# Reading the interface of a minibinder and an acetyltransferase

The surface this binder covers is a stretch of β-strands and loops, dotted with charged and aromatic side chains. It belongs to the [ribosomal protein bS18]-alanine N-acetyltransferase of Acidobacteriota, and the binder is a helical protein of 70 residues.

Target sequence: MLIRAARSEDIPAMQAIEKHAATAAHWTDSDYLKIFESPELQTDWRRIALVIEEDKLQGFLVAQTVGGEWEIENVAIAADARRRGLGTRLVGELLDMARAQGASAVFLEVRESNRAARALYEKWAFVESGRRRQYYREPEEDAVVFKFTFAS

Starting binder: SKLKNLSEEERNKIRNKFRDLLRDARTEKKKFKKFVEENPELVEEFLFYDPGFTPIDRIRFEKLMEKYFQ

Predicted complex (target, then binder):
């Protein structure tokens, strides 16, 4: 089992995983292409994309970091690879990267109804820190904002 | 602007549009500038007093302001 940086060639497999993933946000083709675009701003506003693989790609995580702040944007695990703790491992790797770079916290938002995603983050001691009413579309739904705070 | 007379539904639509504009370093210049120029009081309210906005949103805003208003 290997966690590595995603490559643009991974996009078709990432999209296939997202289609059936319980935790995933629903992303457009454009959202996936933007993962690998060069930023127009300073280098401290960038995306980080990780994949977890064995024989095949089995999950991914996408995050942003901006000026020392971090946000997880999407986590998806293949339907046939669930209940093996792969999402927990991906989130853990992202948190280790953020800590190593001096972050004080990591944020994210999920659909209120997405119990799988919320359970994943609550396992890592993320706590609800806010809400964005009627933020999501199709269907319309609140976003719950979660925060993980590093000690020290 | 007529921000004080906005319904909660209208305020929420503006709030969510702002969050979407901030999410990406490549957000369109024209859309970002128009939003900020039309909603100066709401921008301040959202960034500093709305619990749905986070410190990363404030930094995103600062960087886009530097990029597009300089």
């Amino acid at each position: 089992m290997l966690i590595r940086a995603a490559r643009s060639e991974d996009i078709p497999a990432m999209q296939a995983i997202e289609k059936h993933a319980a935790t995933a946000a629903h992303w457009t083709d454009s959202d996936y292409l933007k993962i690998f675009e060069s930023p127009e701003l300073q280098t401290d506003w960038r995306r980080i994309a990780l994949v977890i693989e064995e024989d095949k790609l089995q999950g991914f995580l996408v995050a942003q970091t901006v000026g020392g702040e971090w946000e997880i944007e999407n986590v998806a695990i293949a339907a046939d690879a669930r209940r093996r703790g792969l999402g927990t491992r991906l989130v853990g790797e992202l948190l280790d990267m953020a800590r190593a770079q001096g972050a004080s916290a990591v944020f994210l938002e999920v659909r209120e109804s997405n119990r799988a995603a919320r359970a994943l983050y609550e396992k890592w001691a993320f706590v609800e820190s806010g809400r964005r009413r009627q933020y999501y579309r199709e269907p319309e739904e609140d976003a719950v904002v979660f925060k993980f705070t590093f000690a020290s | 602007s007529k921000l004080k007379n906005l319904s909660e539904e209208e305020r929420n639509k503006i709030r969510n549009k702002f969050r979407d504009l901030l999410r990406d370093a490549r957000t369109e210049k024209k859309k970002f500038k128009k939003f900020v120029e039309e909603n100066p009081e709401l921008v301040e309210e959202f960034l500093f007093y709305d619990p749905g906005f986070t410190p990363i949103d404030r930094i995103r805003f600062e960087k886009l302001m530097e990029k597009y208003f300089q």

The binder's first helix lies by the target's R132 and Y135, the following loop reaches toward target E37, and the fourth helix crosses target W45, V66 and E71. Every structure and change in binding here is computed, and none has been confirmed by experiment. Each variant is compared with the template, the best design up to that point.

## The fourth helix

In the fourth helix, I56 rests on target V66, E69 and W70, and I59 on target V66, G67 and E69. After I56F/I59Q, does the binder hold the target more or less avidly? Apparently neither; predicted binding is about the same, so the template stays. F56 extends to target Q64, T65 and E71, while Q59 keeps the isoleucine's neighbours. Small losses around binder residues 23 to 26 may offset the broader contact.

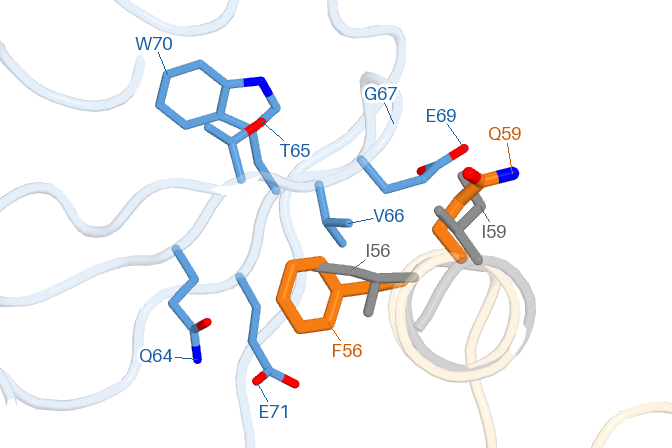
I56F/I59Q beside target Q64, V66, E69 and W70, with old side chains gray, new ones orange and target residues blue. Dashes in these pictures mark polar contacts in a single prediction; the discussion ignores those that don't recur across predictions.

## The first helix and its loop

Binder A25 sits against target L41 and W45. R26 forms salt bridges with target E37 and E40, touches P39 and hydrogen-bonds to the S38 backbone. Good or bad for binding: A25D/R26E? Very bad, by prediction, and the template stands. The variant cannot be placed reliably on the target. Two new carboxylates beside an acidic loop would plausibly be repelled.

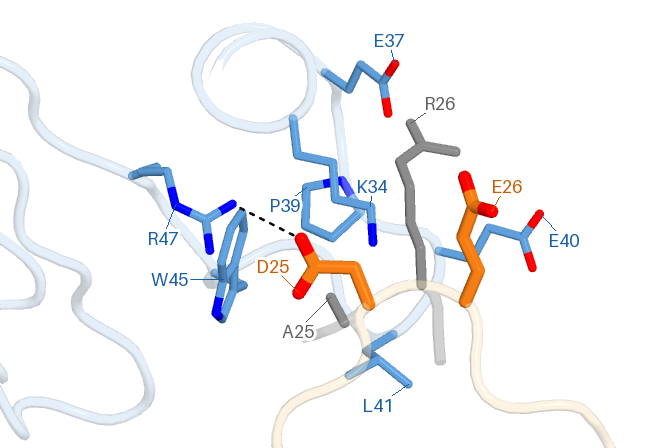
A25D/R26E near target E37, E40, L41 and W45.

Binder R19 pairs with target E71 and E109 and lies against R132 and Y135, while T54 touches target F107. Does R19G/T54E render the binder less effective? Yes, it is predicted to bind less well, and is dropped. E54 touches target F107 and V145, but G19 makes no lasting contact, and binder N12 and P55 each lose an interaction. Glycine probably leaves a gap and loosens the helix, though the glutamate may also contribute.

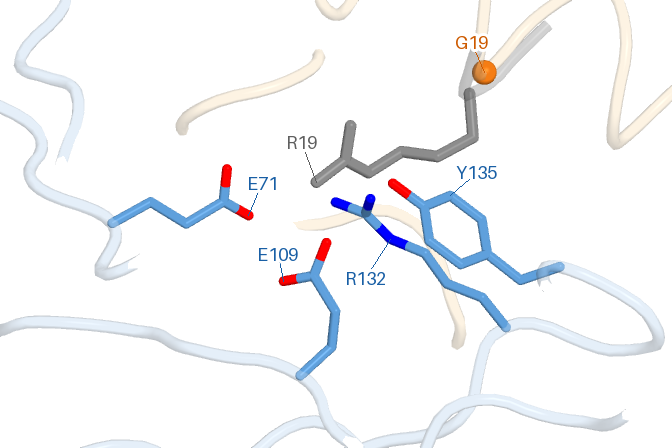
R19G with target E71, E109, R132 and Y135.

Binder A25 touches target L41 and W45, and K67, in the fourth helix, touches target L41 and pairs with E40. Is binding more or less avid after A25P/K67E? Much less, the prediction says, so neither mutation is kept. No dependable arrangement of the complex emerges. Proline may distort the loop, and glutamate would turn an attraction to target E40 into a repulsion.

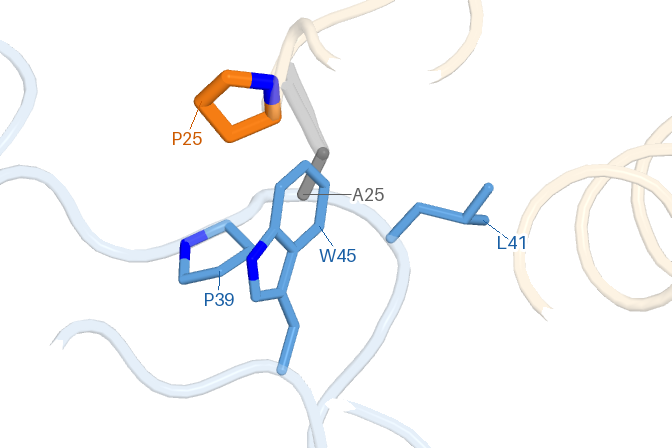
A25P next to target P39, L41 and W45.

Is A25Y/D50E good or bad for binding, given that A25 meets target L41 and W45 and D50 only grazes target R131? Bad, as computed, and the template is unchanged. The binder's position becomes uncertain, so there are no contacts to explain the loss or to tell the two mutations apart.

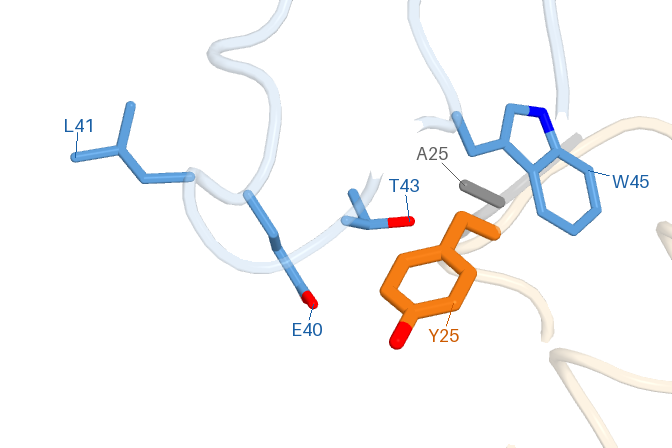
A25Y among target E40, L41, T43 and W45.

Binder R23 hydrogen-bonds through its backbone to target Q64, and I59 lies on target V66, G67 and E69. Does R23K/I59Q make the binder less effective? No, it is predicted to be more effective, and becomes the template. K23 keeps the backbone bond and adds a salt bridge to target E109; Q59 covers the same residues as before. The new charge pair is an attractive explanation, although the lysine is never tested alone.

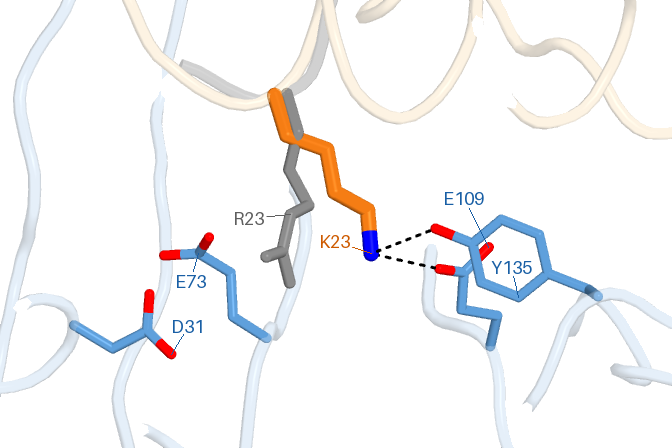
R23K with target D31, E73, E109 and Y135.

In this template, L22 brushes target W45, while R26 pairs with target E37 and bonds to the S38 backbone. After L22S/R26N, is the grip tighter or looser? Far looser, by prediction, and the variant is set aside. It finds no trustworthy binding position. Asparagine cannot form the salt bridge, and serine may remove hydrophobic support from the binder's own helix.

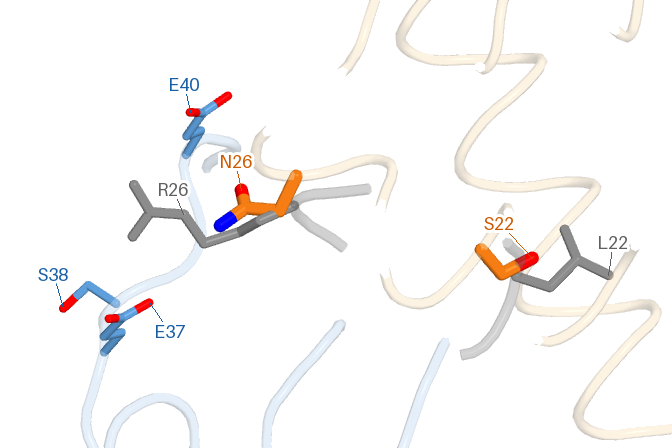
L22S/R26N overlaid on the template's pose, near target E37, S38 and E40.

Binder A25 now contacts target W45, and K67 contacts target L41. Good or bad: A25F/K67N? Neither; computed binding hardly moves, and the template stays. F25 spreads over target S38, P39 and W45, whereas N67 only skims L41. A ring can evidently fit at position 25, so bulk alone is unlikely to explain the earlier tyrosine result.

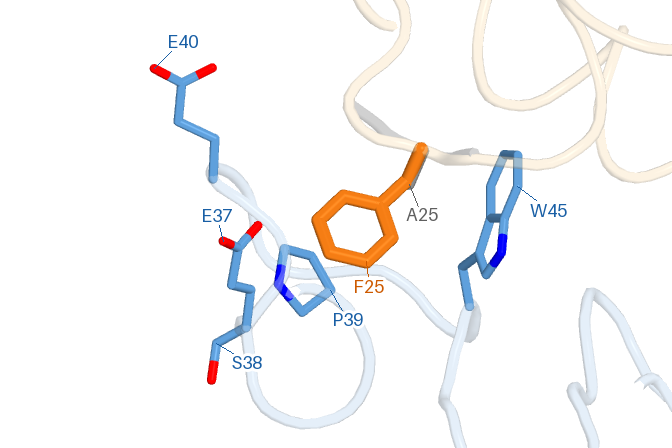
A25F against target S38, P39 and W45.

## Across both contact helices

Binder N16 hydrogen-bonds to target R132 and the backbone of R133 and Q134, and leans on Y135. Q59 lies over target V66, G67 and E69. Does N16E/Q59Y weaken the binder? Yes, severely in the prediction, and it is discarded. The complex has no well-defined geometry. Glutamate cannot donate hydrogen bonds to backbone carbonyls as an amide can, and tyrosine may be too large for position 59.

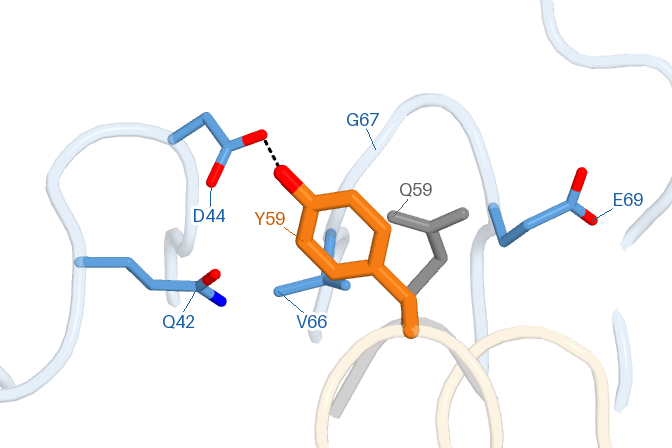
Q59Y near target D44, V66, G67 and E69.

Binder K23 bonds to target Q64 and pairs with E109. R60 lies along target W45 and V66, hydrogen-bonds to Q64 and pairs with E71. Is binding more or less avid with K23H/R60Y? Far less, the calculation suggests, so the template holds. No convincing placement is found. Both mutations replace flexible cations with largely neutral rings, probably leaving the target's glutamates short of partners.

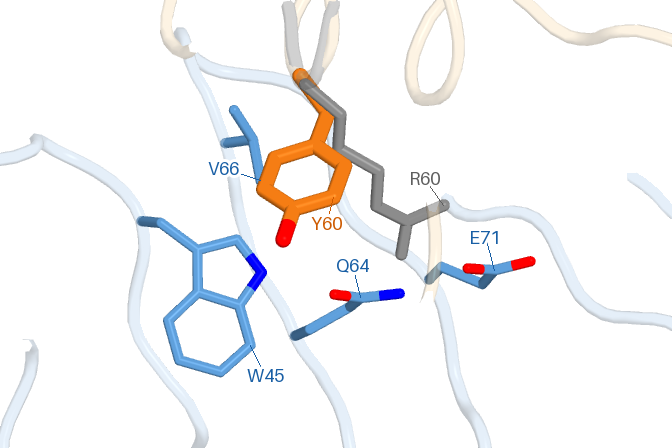
R60Y with target W45, Q64, V66 and E71.

Binder N12 touches target R133 and bonds to its backbone, and D24 forms a salt bridge with target K34. Are the modest changes of N12Q/D24N good or bad? Bad for predicted binding, and they are not kept. Q12 preserves the asparagine's contacts, but N24 has no stable partner. Binder A25 also leaves target W45, and R26 trades its bridge to E37 for contact with W45. The aspartate may help hold this loop in place.

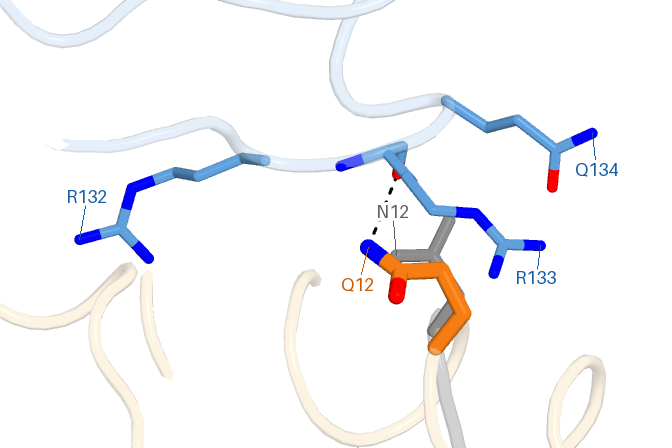
N12Q beside target R132, R133 and Q134.

Binder E9 lies at the fringe of target R133, while R26 engages target E37 and S38. Does E9L/R26L cost the binder any effectiveness? No, it is predicted to be about equally effective, and the template remains. L9 grazes target Q134, and L26 settles on P39. Nonpolar contact may make up for the lost salt bridge, so a positive charge at 26 seems dispensable.

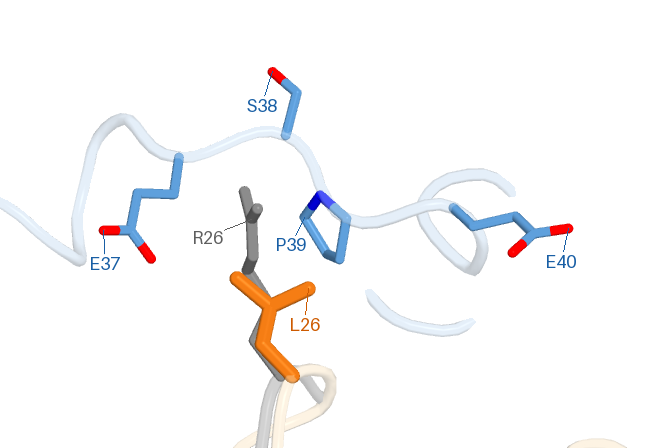
R26L with target E37, S38, P39 and E40.

With N12 bonded to the backbone of target R133 and K67 against target L41, does N12Q/K67E bind more or less avidly? Much less, as modelled, and it is dropped. Its position on the target is unresolved. Both variants containing K67E fare very poorly while the one with K67N holds level, suggesting repulsion from target E40. Still, N12Q also appears only in weakened variants.

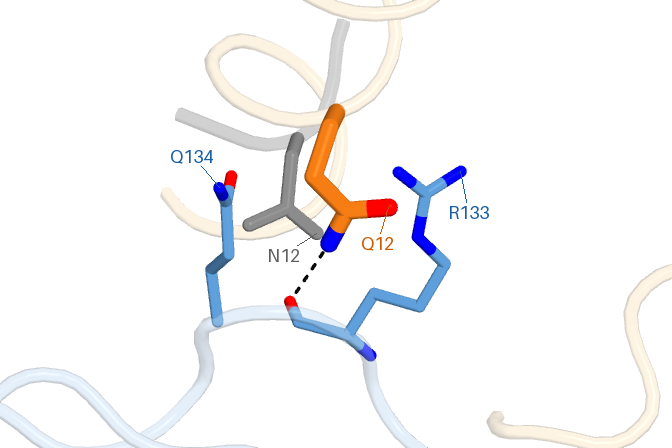
N12Q near target R133 and Q134.

## Around target R132

The backbone of binder R15 hydrogen-bonds to target R132. R19 pairs with target E109 and lies against Y135 and the like-charged R132. Good or bad for binding: R15W/R19Y? Good, by prediction, and this is the new template. Y19 keeps the contact with target R132 and Y135 but gives up the salt bridge. W15 has no persistent target contact, binder N12 loses its hydrogen bond, and D57 now sits near the like charge of target E71. Tyrosine plausibly fills the space that glycine left empty, without repelling R132, though W15 may share the credit.

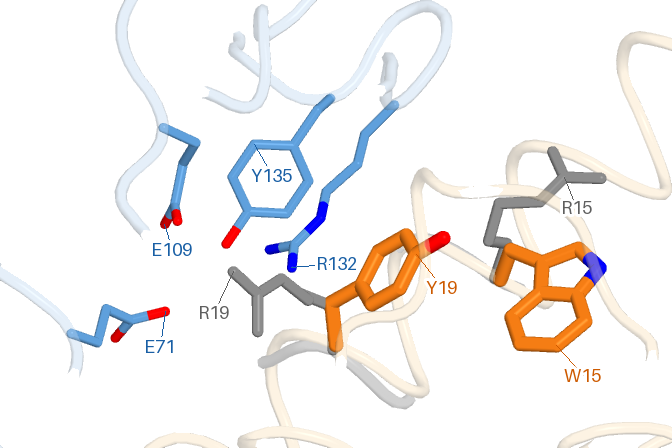
R15W/R19Y with target E71, E109, R132 and Y135.

Binder F35, in the second helix, makes no regular target contact, and P51, in the loop before the fourth helix, skims target S129 and G130. Does F35L/P51S leave the binder less effective? No, predicted binding improves, and both mutations are carried forward. S51 hydrogen-bonds to the backbone of target R131, and neighbouring G52 gains a backbone-to-backbone bond with the same residue. Binder R26 also bonds to the target's S38 backbone. Removing proline may free the loop to align with the target's chain; L35 stays off the interface, so any contribution from it is likely indirect.

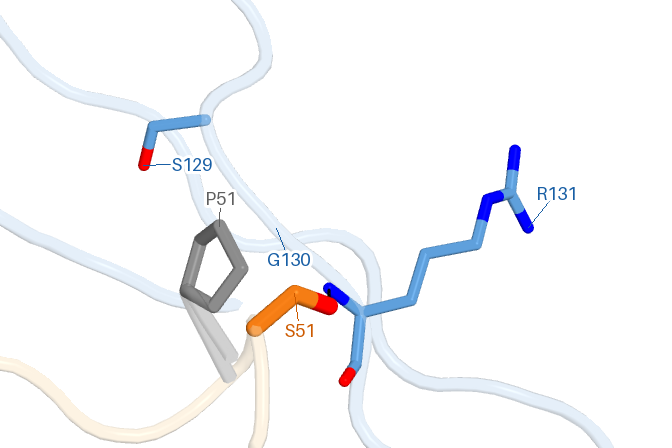
P51S alongside target S129, G130 and R131.

## The acidic loop and the strands

Binder R26 engages target E37 and S38, and I56 nestles among target Q64, V66, E69, W70 and E71. After R26N/I56F, is binding more or less avid? Less, the prediction indicates, and the template stays. N26 touches target E40 and bonds to its backbone, while F56 reaches W45 and T65 but leaves W70. Binder R60 and K63 pick up target Q42, and A25 picks up P39. However, K23 loses its bond to target Q64, D24 its bridge to K34, and Q59 its contact with G67. The binder seems to shift, exchanging useful contacts for poorer ones.

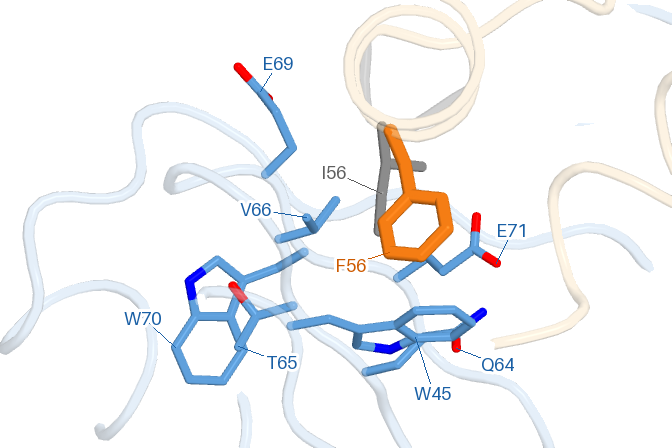
I56F among target W45, Q64, V66, W70 and E71.

## What the target asks of a binder

The best design overall carries R15W/R19Y/R23K/F35L/P51S/I59Q. It is predicted to bind far better than the start, with a confidently modelled interface.

Final binder: SKLKNLSEEERNKIWNKFYDLLKDARTEKKKFKKLVEENPELVEEFLFYDSGFTPIDRQRFEKLMEKYFQ

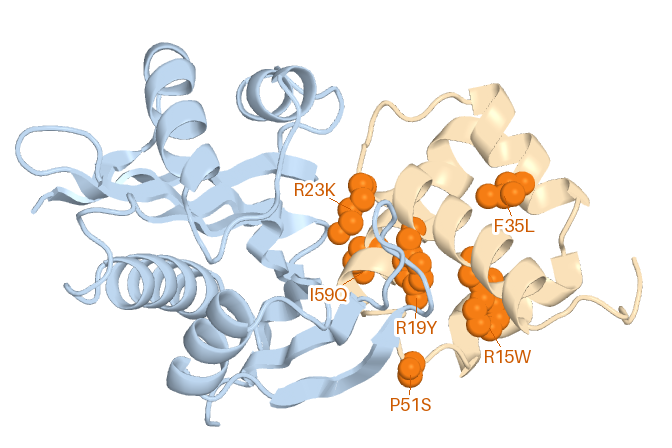
The final complex, with the target pale blue, the binder pale orange and side chains that differ from the start as orange spheres.

Because mutations come in pairs, preferences at single positions remain inferences. On the binder's first helix, the predictions favor an amide at 16 for the target's R133 and Q134 backbone, aspartate at 20 and tyrosine at 19 around target Y135, and lysine at 23 for target E71 and E109. In the loops, they favor aspartate at 24 facing target K34, and serine and glycine at 51 and 52 to bond with the R131 backbone. On the fourth helix, they favor keeping isoleucine at 56 and glutamine at 59 over target V66, with R60, K63 and L64 covering target W45. Binder D57, R60 and K63 answer the charges of target R132, E71 and D44.

The edge is more forgiving: phenylalanine at 25, leucine at 26 and asparagine at 67 all appear in variants with little predicted change. The predictions disfavor acids at binder positions 25, 26 and 67, near the target's acidic loop, and variants that put glutamate at 16, glycine at 19, asparagine at 24 or 26, or rings at 23, 59 and 60.